# Mutating a minibinder against gamma-glutamylcyclotransferase

The target is gamma-glutamylcyclotransferase from Bradyrhizobium.

Target sequence: MRWTRFDQGCDRGRANSVDWFFFENGNGYSFSMAERVTVFFYGLFMDPEGLEAKGLRPANVRQAYIERFALRLGDRATLLADPDGRVYGTTATLTHGELDRLFSGPSVAAYRPEPVLVQFANGTAELALCFNLPTISQAKTTNPSYAADLRAVARKMGLPESYVASIGKQGVRAMAPSRDAGSAS

Starting binder: MSQILRVYLARFYYYAKLKPPEEYEELMEEQAEELLEYLKEQGIESPEEEEEMVENFKEYAEEIIKKL

A model of the two together, with the target as the first chain:
């Protein structure tokens, strides 16, 4: 019963007080605030010490990258679709409770969770959660102090030096690069 | 449970927290469709397994809704 639907006859949830998670044969999974999820970080949260300073306990921190994106540094870091781009970062596992705390602050409240396929140096890939802005903030707002901080974190985490050097060089591409430049979309 | 289902349930949870309760079922259905499209792009599951994962997503998402 690996990916079984809700099995009403096999569910023992009524006997459990507040936990009515579904049982899966042999390797059941249920959603709870203690479960962990893999998150891709591309901003200052790449540094596990920064997360630990907020009382979090990130685990399994690894260098990773995603294809078909470019990093944009406006008021806040975000990812834009870019068919030729690559963004380096880290993955870490956090509990849902930890992520809830991390993304509850007003400075990050606009970020939205999206699935991204992360790549690792050993040639493996896995789906991870990534928090990104849903709307490109205007324009050419620059943030030189954030770019400097991000370069320092990226270097600390051992990301490729050519990538580190590129941070802050504003590689914005249109959100709809799938059409020629003449499209009025 | 696959990593795919874990990520999509987490996505639903954090999106739903930003929505009023009357939008939860619409959000769930929309994200279930996106999960199905992703699974079809991967092409490693049979159509029956794809539907089962989407049904599991909806069942777990309903449990999440109860806790919101």
């Amino acid at each position: 019963m690996r990916w079984t639907r809700f099995d009403q006859g096999c569910d023992r949830g009524r006997a459990n007080s507040v936990d009515w998670f579904f049982f899966e044969n042999g390797n059941g999974y249920s959603f709870s605030m203690a479960e962990r999820v893999t998150v891709f970080f591309y901003g200052l949260f790449m540094d596990p010490e920064g997360l630990e300073a907020k009382g979090l306990r990130p685990a399994n921190v690894r260098q990773a990258y995603i294809e078909r994106f470019a990093l944009r540094l406006g008021d806040r870091a975000t990812l834009l679709a870019d068919p030729d781009g690559r963004v380096y970062g880290t993955t870490a596992t956090l509990t849902h409770g930890e992520l809830d705390r991390l993304f509850s602050g007003p400075s990050v409240a606009a970020y939205r969770p999206e699935p991204v396929l992360v790549q690792f140096a050993n040639g493996t890939a896995e789906l991870a959660l990534c928090f990104n802005l849903p709307t490109i903030s205007q324009a050419k707002t620059t943030n030189p102090s954030y770019a400097a901080d991000l370069r320092a974190v990226a270097r600390k985490m051992g990301l490729p030096e050519s990538y580190v050097a590129s941070i802050g060089k504003q590689g914005v591409r249109a959100m709809a690069p799938s059409r020629d430049a003449g499209s009025a979309s | 449970m696959s990593q795919i289902l874990r990520v999509y349930l987490a996505r639903f949870y954090y999106y739903a927290k930003l929505k009023p309760p009357e939008e939860y079922e619409e959000l769930m259905e929309e994200q279930a469709e996106e999960l199905l499209e992703y699974l079809k792009e991967q092409g490693i599951e049979s159509p029956e397994e794809e539907e089962e994962m989407v049904e599991n997503f909806k069942e777990y998402a309903e449990e999440i809704i109860k806790k919101l």

All structures and binding outcomes here are computed rather than measured.

## Arg11 to Pro and Glu55 to Arg

Arg11 to Pro with Glu55 to Arg hurts predicted binding badly. Arg11, in the binder's first helix, forms a salt bridge with target Glu114, hydrogen-bonds to the Pro113 backbone and touches Pro115. Proline only rests against target Pro113. Lacking a backbone NH, it probably strains the helix too. Binder position 55 has no steady contact either way, making proline the likelier cause.

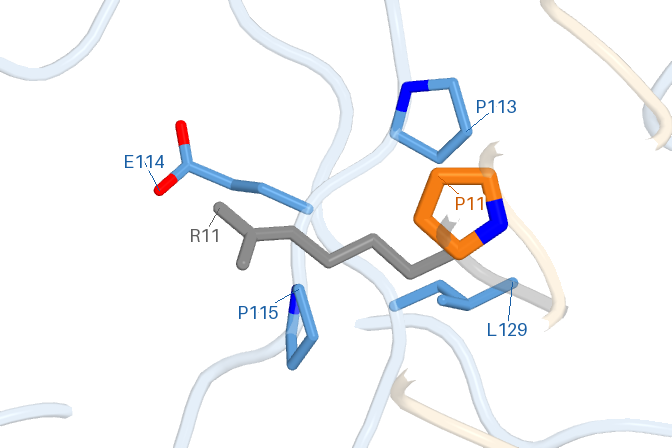
Arg11 to Pro, with the old binder overlaid on the new pose, the old side chain gray, the new orange, and target Pro113, Glu114, Pro115 and Leu129 blue. These views use one predicted model apiece and draw its polar contacts as dashes; a bond that most other predictions lack is treated as absent in the text.

## Ile64 to Met

If Ile64 is mutated to Met, predicted binding stays about flat. Both side chains reach from the third helix to target Phe31, which seems to accept either hydrophobic shape. The starting design remains the parent.

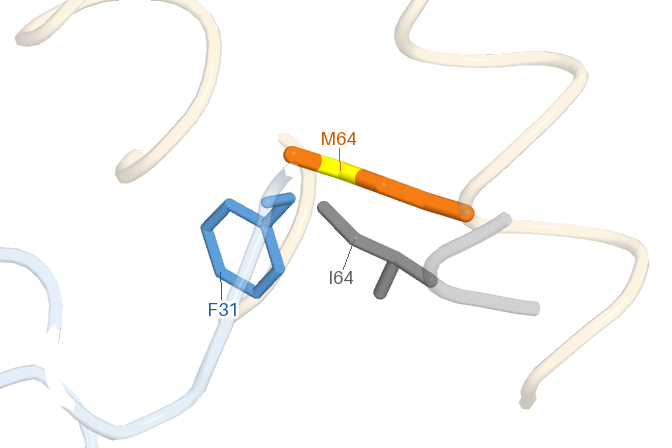
Ile64 to Met beside target Phe31.

## Tyr15 to Asn and Ile64 to Asn

With Tyr15 to Asn and Ile64 to Asn, predicted affinity falls. Binder position 15 trades a hydrogen bond to target Glu114 for one to the Pro113 backbone, while position 64 leaves target Phe31 to bond with Ser30. The new polar contacts may not repay the lost hydrophobic burial, but neither mutation is isolated.

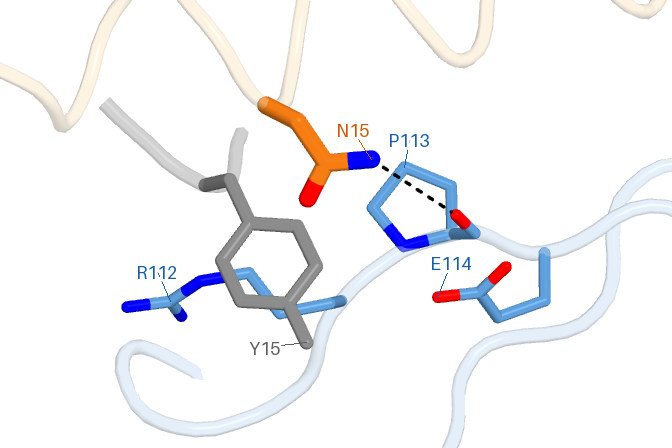
Tyr15 to Asn beside target Arg112, Pro113 and Glu114.

## Leu5 to Trp and Leu9 to Ile

Once Leu5 to Trp and Leu9 to Ile are present, the modelled hold loosens sharply. In the parent, Leu5 has no steady target contact and Leu9 only grazes target Tyr29 and Phe31. The mutant cannot be placed reliably on the target, so contacts do not explain the loss.

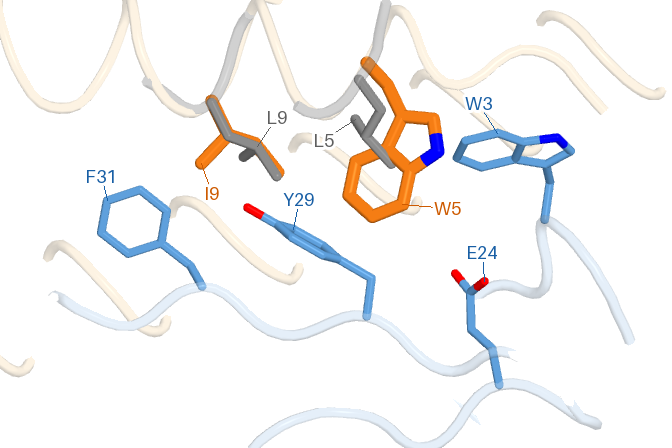
Leu5 to Trp and Leu9 to Ile, overlaid on the parent's pose near target Trp3, Glu24, Tyr29 and Phe31.

## Arg11 to Asn and Leu18 to Ala

Arg11 to Asn with Leu18 to Ala neither helps nor hurts predicted binding appreciably. Binder Asn11 gives up the salt bridge to target Glu114 but hydrogen-bonds to that residue's backbone and reaches Leu129, which may compensate. Alanine, like leucine, touches target Arg112. Neither mutation is kept.

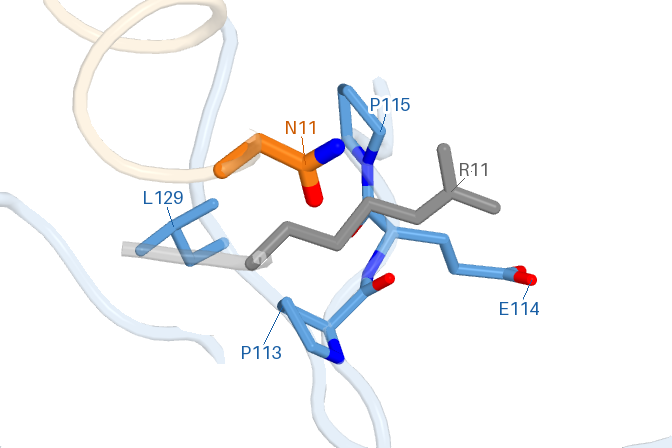
Arg11 to Asn beside target Pro113, Glu114, Pro115 and Leu129.

## Asn56 to Asp and Lys67 to Gln

If Asn56 to Asp and Lys67 to Gln are applied, predicted binding goes up, and this mutant becomes the parent. In the third helix, position 56 still has no steady contact, while Gln67 lies against target Ser30 where lysine only brushed Phe31. The pose shifts, and binder Tyr13 gains a hydrogen bond to target Asp100. Both mutations make the binder more negative, but their contributions cannot be separated.

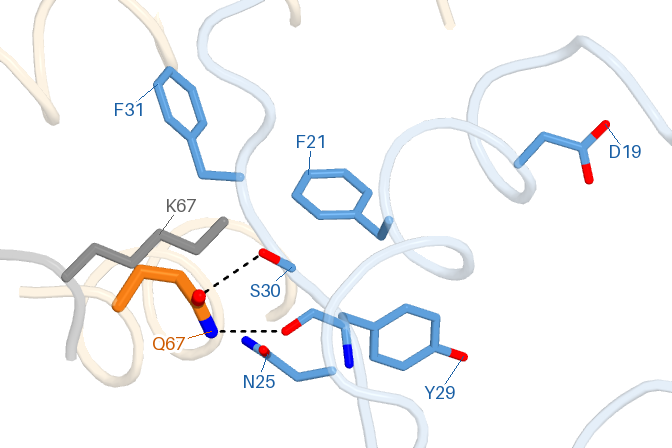
Lys67 to Gln near target Tyr29, Ser30 and Phe31.

## Tyr13 to Phe

With Tyr13 to Phe, computed affinity falls. Removing the hydroxyl from this first-helix residue costs the hydrogen bond to target Asp100, and the ring leaves Phe31, keeping only Met33. The hydroxyl plausibly helps seat the ring between polar and hydrophobic neighbors.

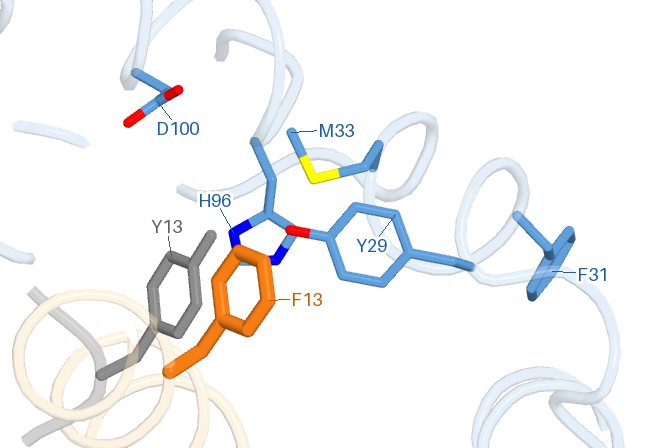
Tyr13 to Phe near target Phe31, Met33 and Asp100.

## Tyr14 to Glu and Glu63 to Met

When Tyr14 to Glu and Glu63 to Met are present, the predicted hold loosens greatly. The parent's Tyr14 nestles against target Leu99, Pro113 and Phe131 and hydrogen-bonds to Asp100 and the His96 backbone. Glutamate keeps none of this, probably because a negative charge suits neither hydrophobic surroundings nor a nearby aspartate. The binder adopts a different pose, with its position 63 moving from target Tyr29 to Pro115, and that mutation may contribute too.

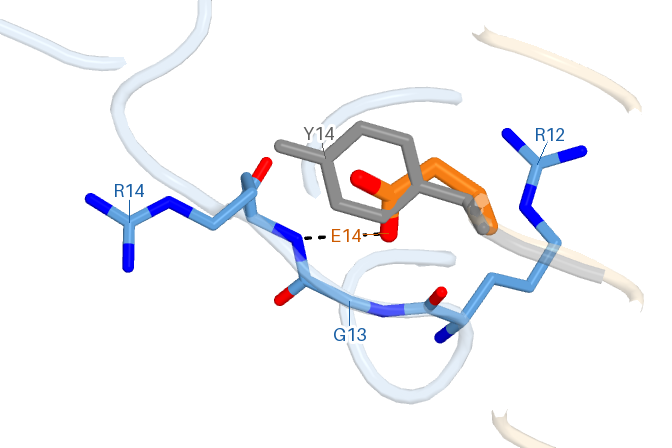
Tyr14 to Glu, with the old binder overlaid on the new pose, near target Arg12, Gly13 and Arg14.

## Arg11 to Tyr and Tyr38 to Phe

Arg11 to Tyr with Tyr38 to Phe helps predicted binding, and both are carried forward. Binder Tyr11 lies along target Pro113, Glu114 and Pro115 without arginine's salt bridge or hydrogen bond. Aromatic rings often sit well on prolines, which may explain the gain. Phe38, in the binder's second helix, keeps the contact with target Leu127 and could share the credit. Binder Tyr14 also gains contacts with target His96 and Leu129.

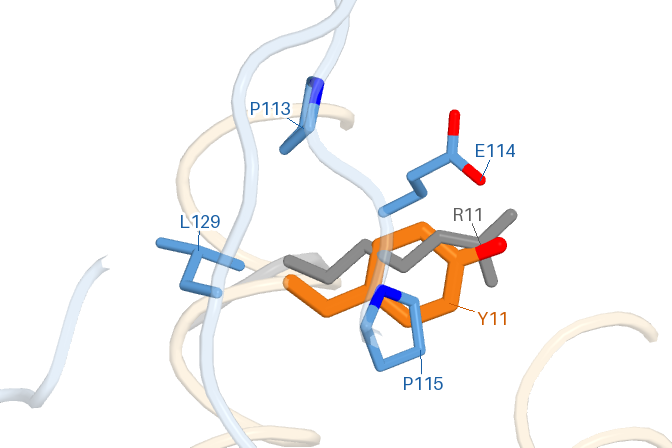
Arg11 to Tyr beside target Pro113, Glu114, Pro115 and Leu129.

## Tyr8 to Ser and Tyr13 to His

If Tyr8 to Ser and Tyr13 to His are applied, predicted binding goes down steeply. Serine appears too short to cover target Pro115 and Leu127 as tyrosine does. Binder position 13 leaves target Phe31 for Trp20 and His96, and binder Tyr14 loses target Leu99 and Leu129. The disturbance thus spreads along the first helix.

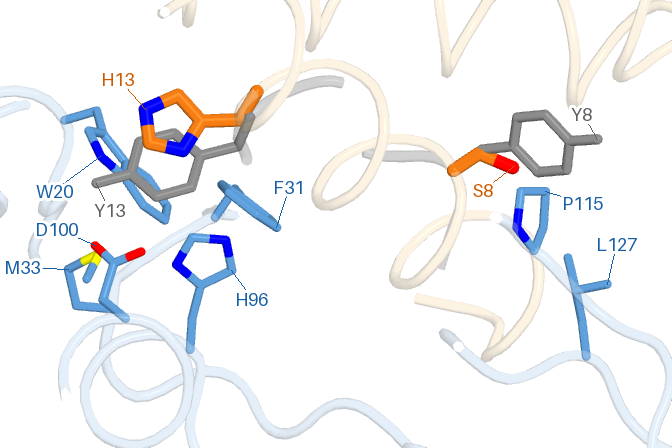
Tyr13 to His and Tyr8 to Ser near target Trp20, Phe31, His96, Pro115 and Leu127.

## Tyr11 to Met and Glu59 to Trp

With Tyr11 to Met and Glu59 to Trp, modelled affinity falls sharply. Methionine touches the same target stretch, Pro113 to Pro115, though a flexible chain may fit it less well than a ring. Binder position 59 moves from target Met1 to Trp3 and Tyr29, and binder Tyr14 loses contacts with target His96. Either mutation could be responsible.

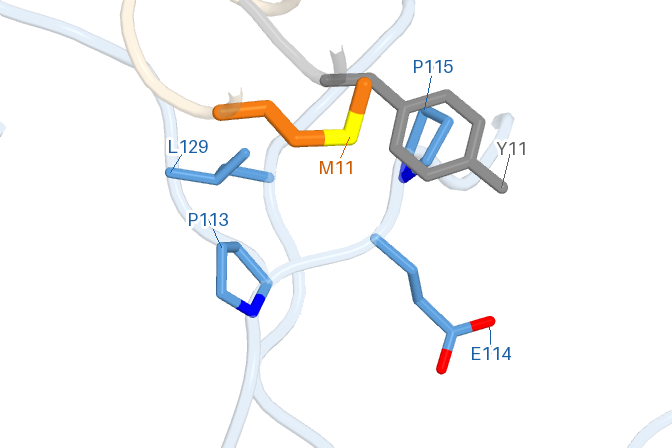
Tyr11 to Met beside target Pro113, Glu114, Pro115 and Leu129.

## Tyr15 to Phe and Glu63 to Arg

With Tyr15 to Phe and Glu63 to Arg present, the predicted grip holds roughly steady, and the parent stays. Phenylalanine keeps the contacts with target Arg112 and Pro113. The parent's Tyr15 has already lost its bond to target Glu114, so the hydroxyl probably matters little. Binder position 63 moves from target Met1 to Tyr29 without evident benefit.

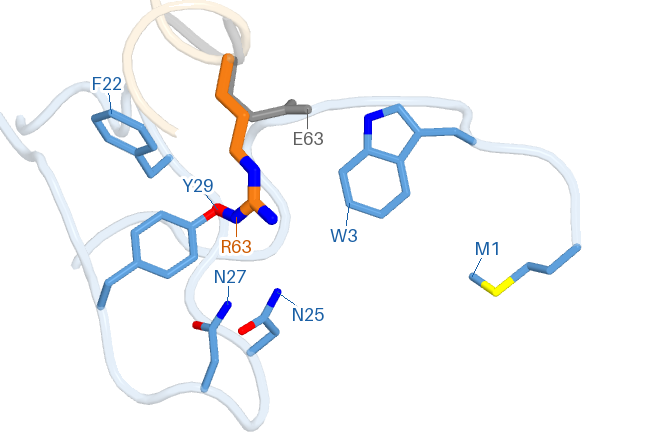
Glu63 to Arg near target Met1, Trp3 and Tyr29.

## Tyr14 to Phe

Tyr14 to Phe neither helps nor hurts computed binding appreciably, and is not kept. The hydrogen bonds to target His96 disappear, but the ring stays among His96, Leu99, Pro113, Leu129 and Phe131. This suggests that the ring does most of the work here, whereas binder position 13 benefits from its hydroxyl.

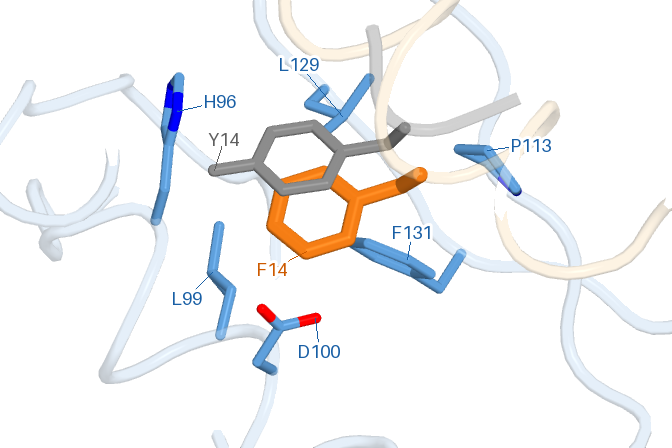
Tyr14 to Phe among target His96, Leu99, Asp100, Pro113, Leu129 and Phe131.

## Tyr60 to Arg

If Tyr60 is mutated to Arg, predicted binding stays about level, and the parent is unchanged. The tyrosine touches target Phe23 and hydrogen-bonds to Asn25, while arginine merely skims Tyr29. These third-helix contacts appear dispensable.

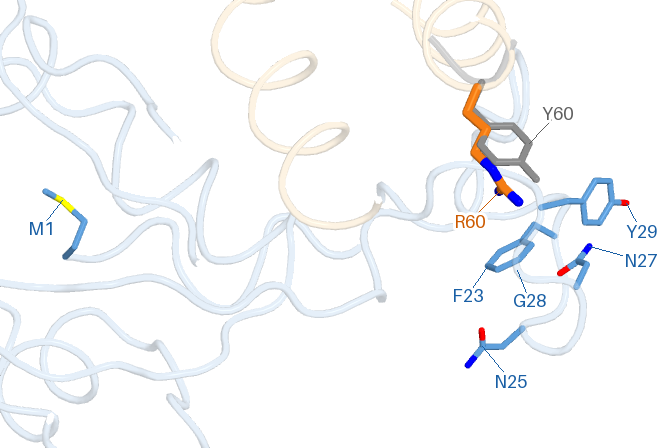
Tyr60 to Arg near target Phe23, Asn25 and Tyr29.

## Phe38 to His and Ile64 to Lys

With Phe38 to His and Ile64 to Lys, predicted affinity falls. The more polar histidine nearly loses target Leu127. Binder position 64, without steady contact in this parent, now sets a lysine against target Phe31. Both mutations bring polarity to hydrophobic surfaces, a plausible shared cost.

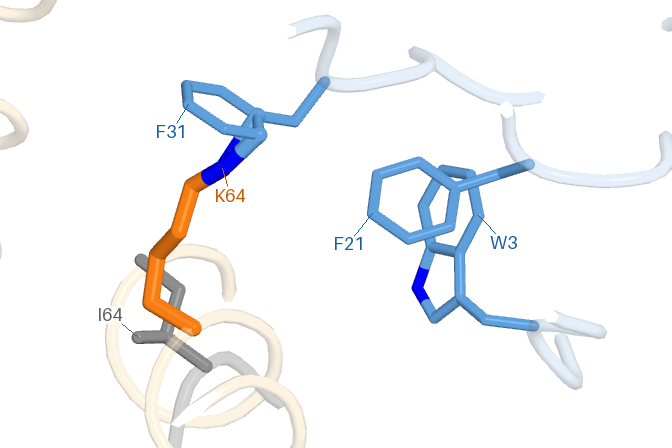
Ile64 to Lys near target Trp3, Phe21 and Phe31.

## Tyr8 to His and Tyr15 to Leu

Once Tyr8 to His and Tyr15 to Leu are present, the modelled hold loosens greatly. Histidine loses target Pro115 and scarcely reaches Leu127, while leucine keeps Pro113 but loses Arg112. As with serine at binder position 8, uncovering this hydrophobic patch accompanies a large loss, although a second mutation again clouds the cause.

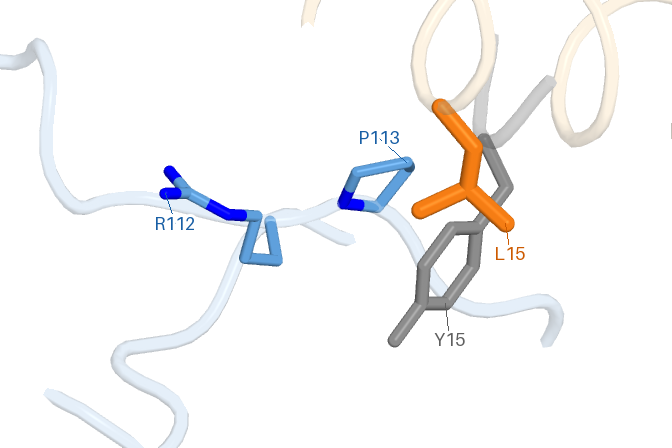
Tyr15 to Leu beside target Arg112 and Pro113.

## Tyr11 to Asn and Leu18 to Tyr

Tyr11 to Asn with Leu18 to Tyr hurts predicted binding severely. Asparagine again bonds to the backbone of target Glu114, and binder position 18 still touches target Arg112, so the contacts explain little. Asparagine was tolerated in place of arginine, but here it replaces a possibly better-fitting ring and comes with a much bulkier residue at position 18.

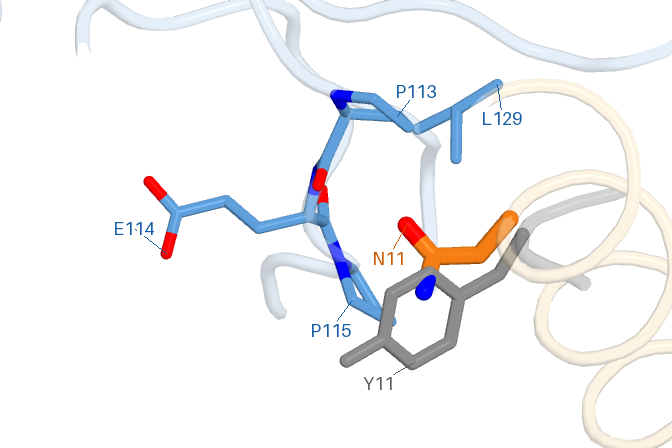
Tyr11 to Asn beside target Pro113, Glu114, Pro115 and Leu129.

## Tyr15 to Ser

If Tyr15 is mutated to Ser, predicted binding goes up, and the mutation is kept. Tyrosine leans on target Arg112 and Pro113, whereas serine only brushes Pro113, so direct contacts do not explain the gain. Less bulk may let the helix settle differently. Asparagine and leucine are smaller too and appear in poorer mutants, but each comes with another mutation.

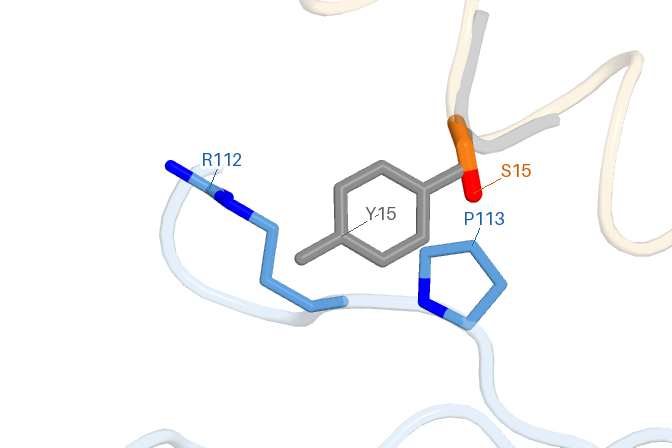
Tyr15 to Ser beside target Arg112 and Pro113.

## The resulting design

The best design carries Arg11 to Tyr, Tyr15 to Ser, Tyr38 to Phe, Asn56 to Asp and Lys67 to Gln, and is predicted to bind far better than the start.

Final binder: MSQILRVYLAYFYYSAKLKPPEEYEELMEEQAEELLEFLKEQGIESPEEEEEMVEDFKEYAEEIIKQL

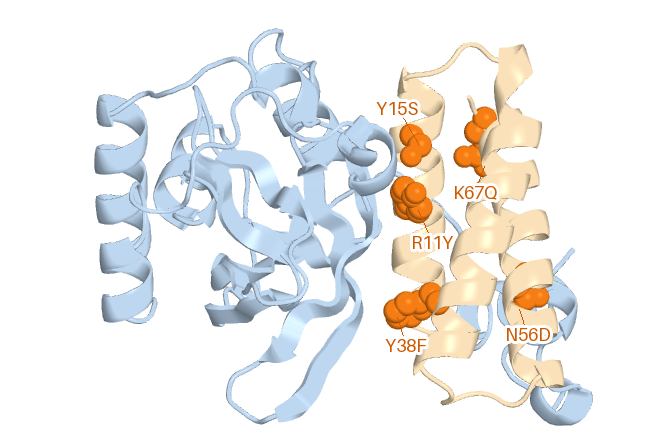
The final complex, with the target pale blue, the binder pale orange and the mutated side chains as orange spheres.

## What this target wants

The predictions favor an aromatic face on the binder's first helix. Tyr8 covers target Pro115 and Leu127, and binder Tyr11 lies along target Pro113 to Pro115. Position 14 takes tyrosine or phenylalanine against target Leu99, Leu129 and Phe131. Position 13 prefers tyrosine, which meets target Phe31 and, in some poses including the final one, hydrogen-bonds to Asp100. Position 15 does better with serine than tyrosine.

Around this face, the models favor a hydrophobic ring at binder position 38 beside target Leu127. The final design also has hydrogen bonds from binder Gln3 to target Thr38 and Leu127, and salt bridges from binder Arg6 and Lys17 to target Glu35 and Asp100 respectively, though no mutant tests them.

The predictions argue against proline within the first helix, negative charge at position 14, and smaller polar replacements at positions 8 and 38. They also suggest caution with polar residues at 64, added bulk at 18 or 59, and changes to binder Leu5 and Leu9. Each of these warnings rests on paired mutations, so the blame on any one position remains an inference.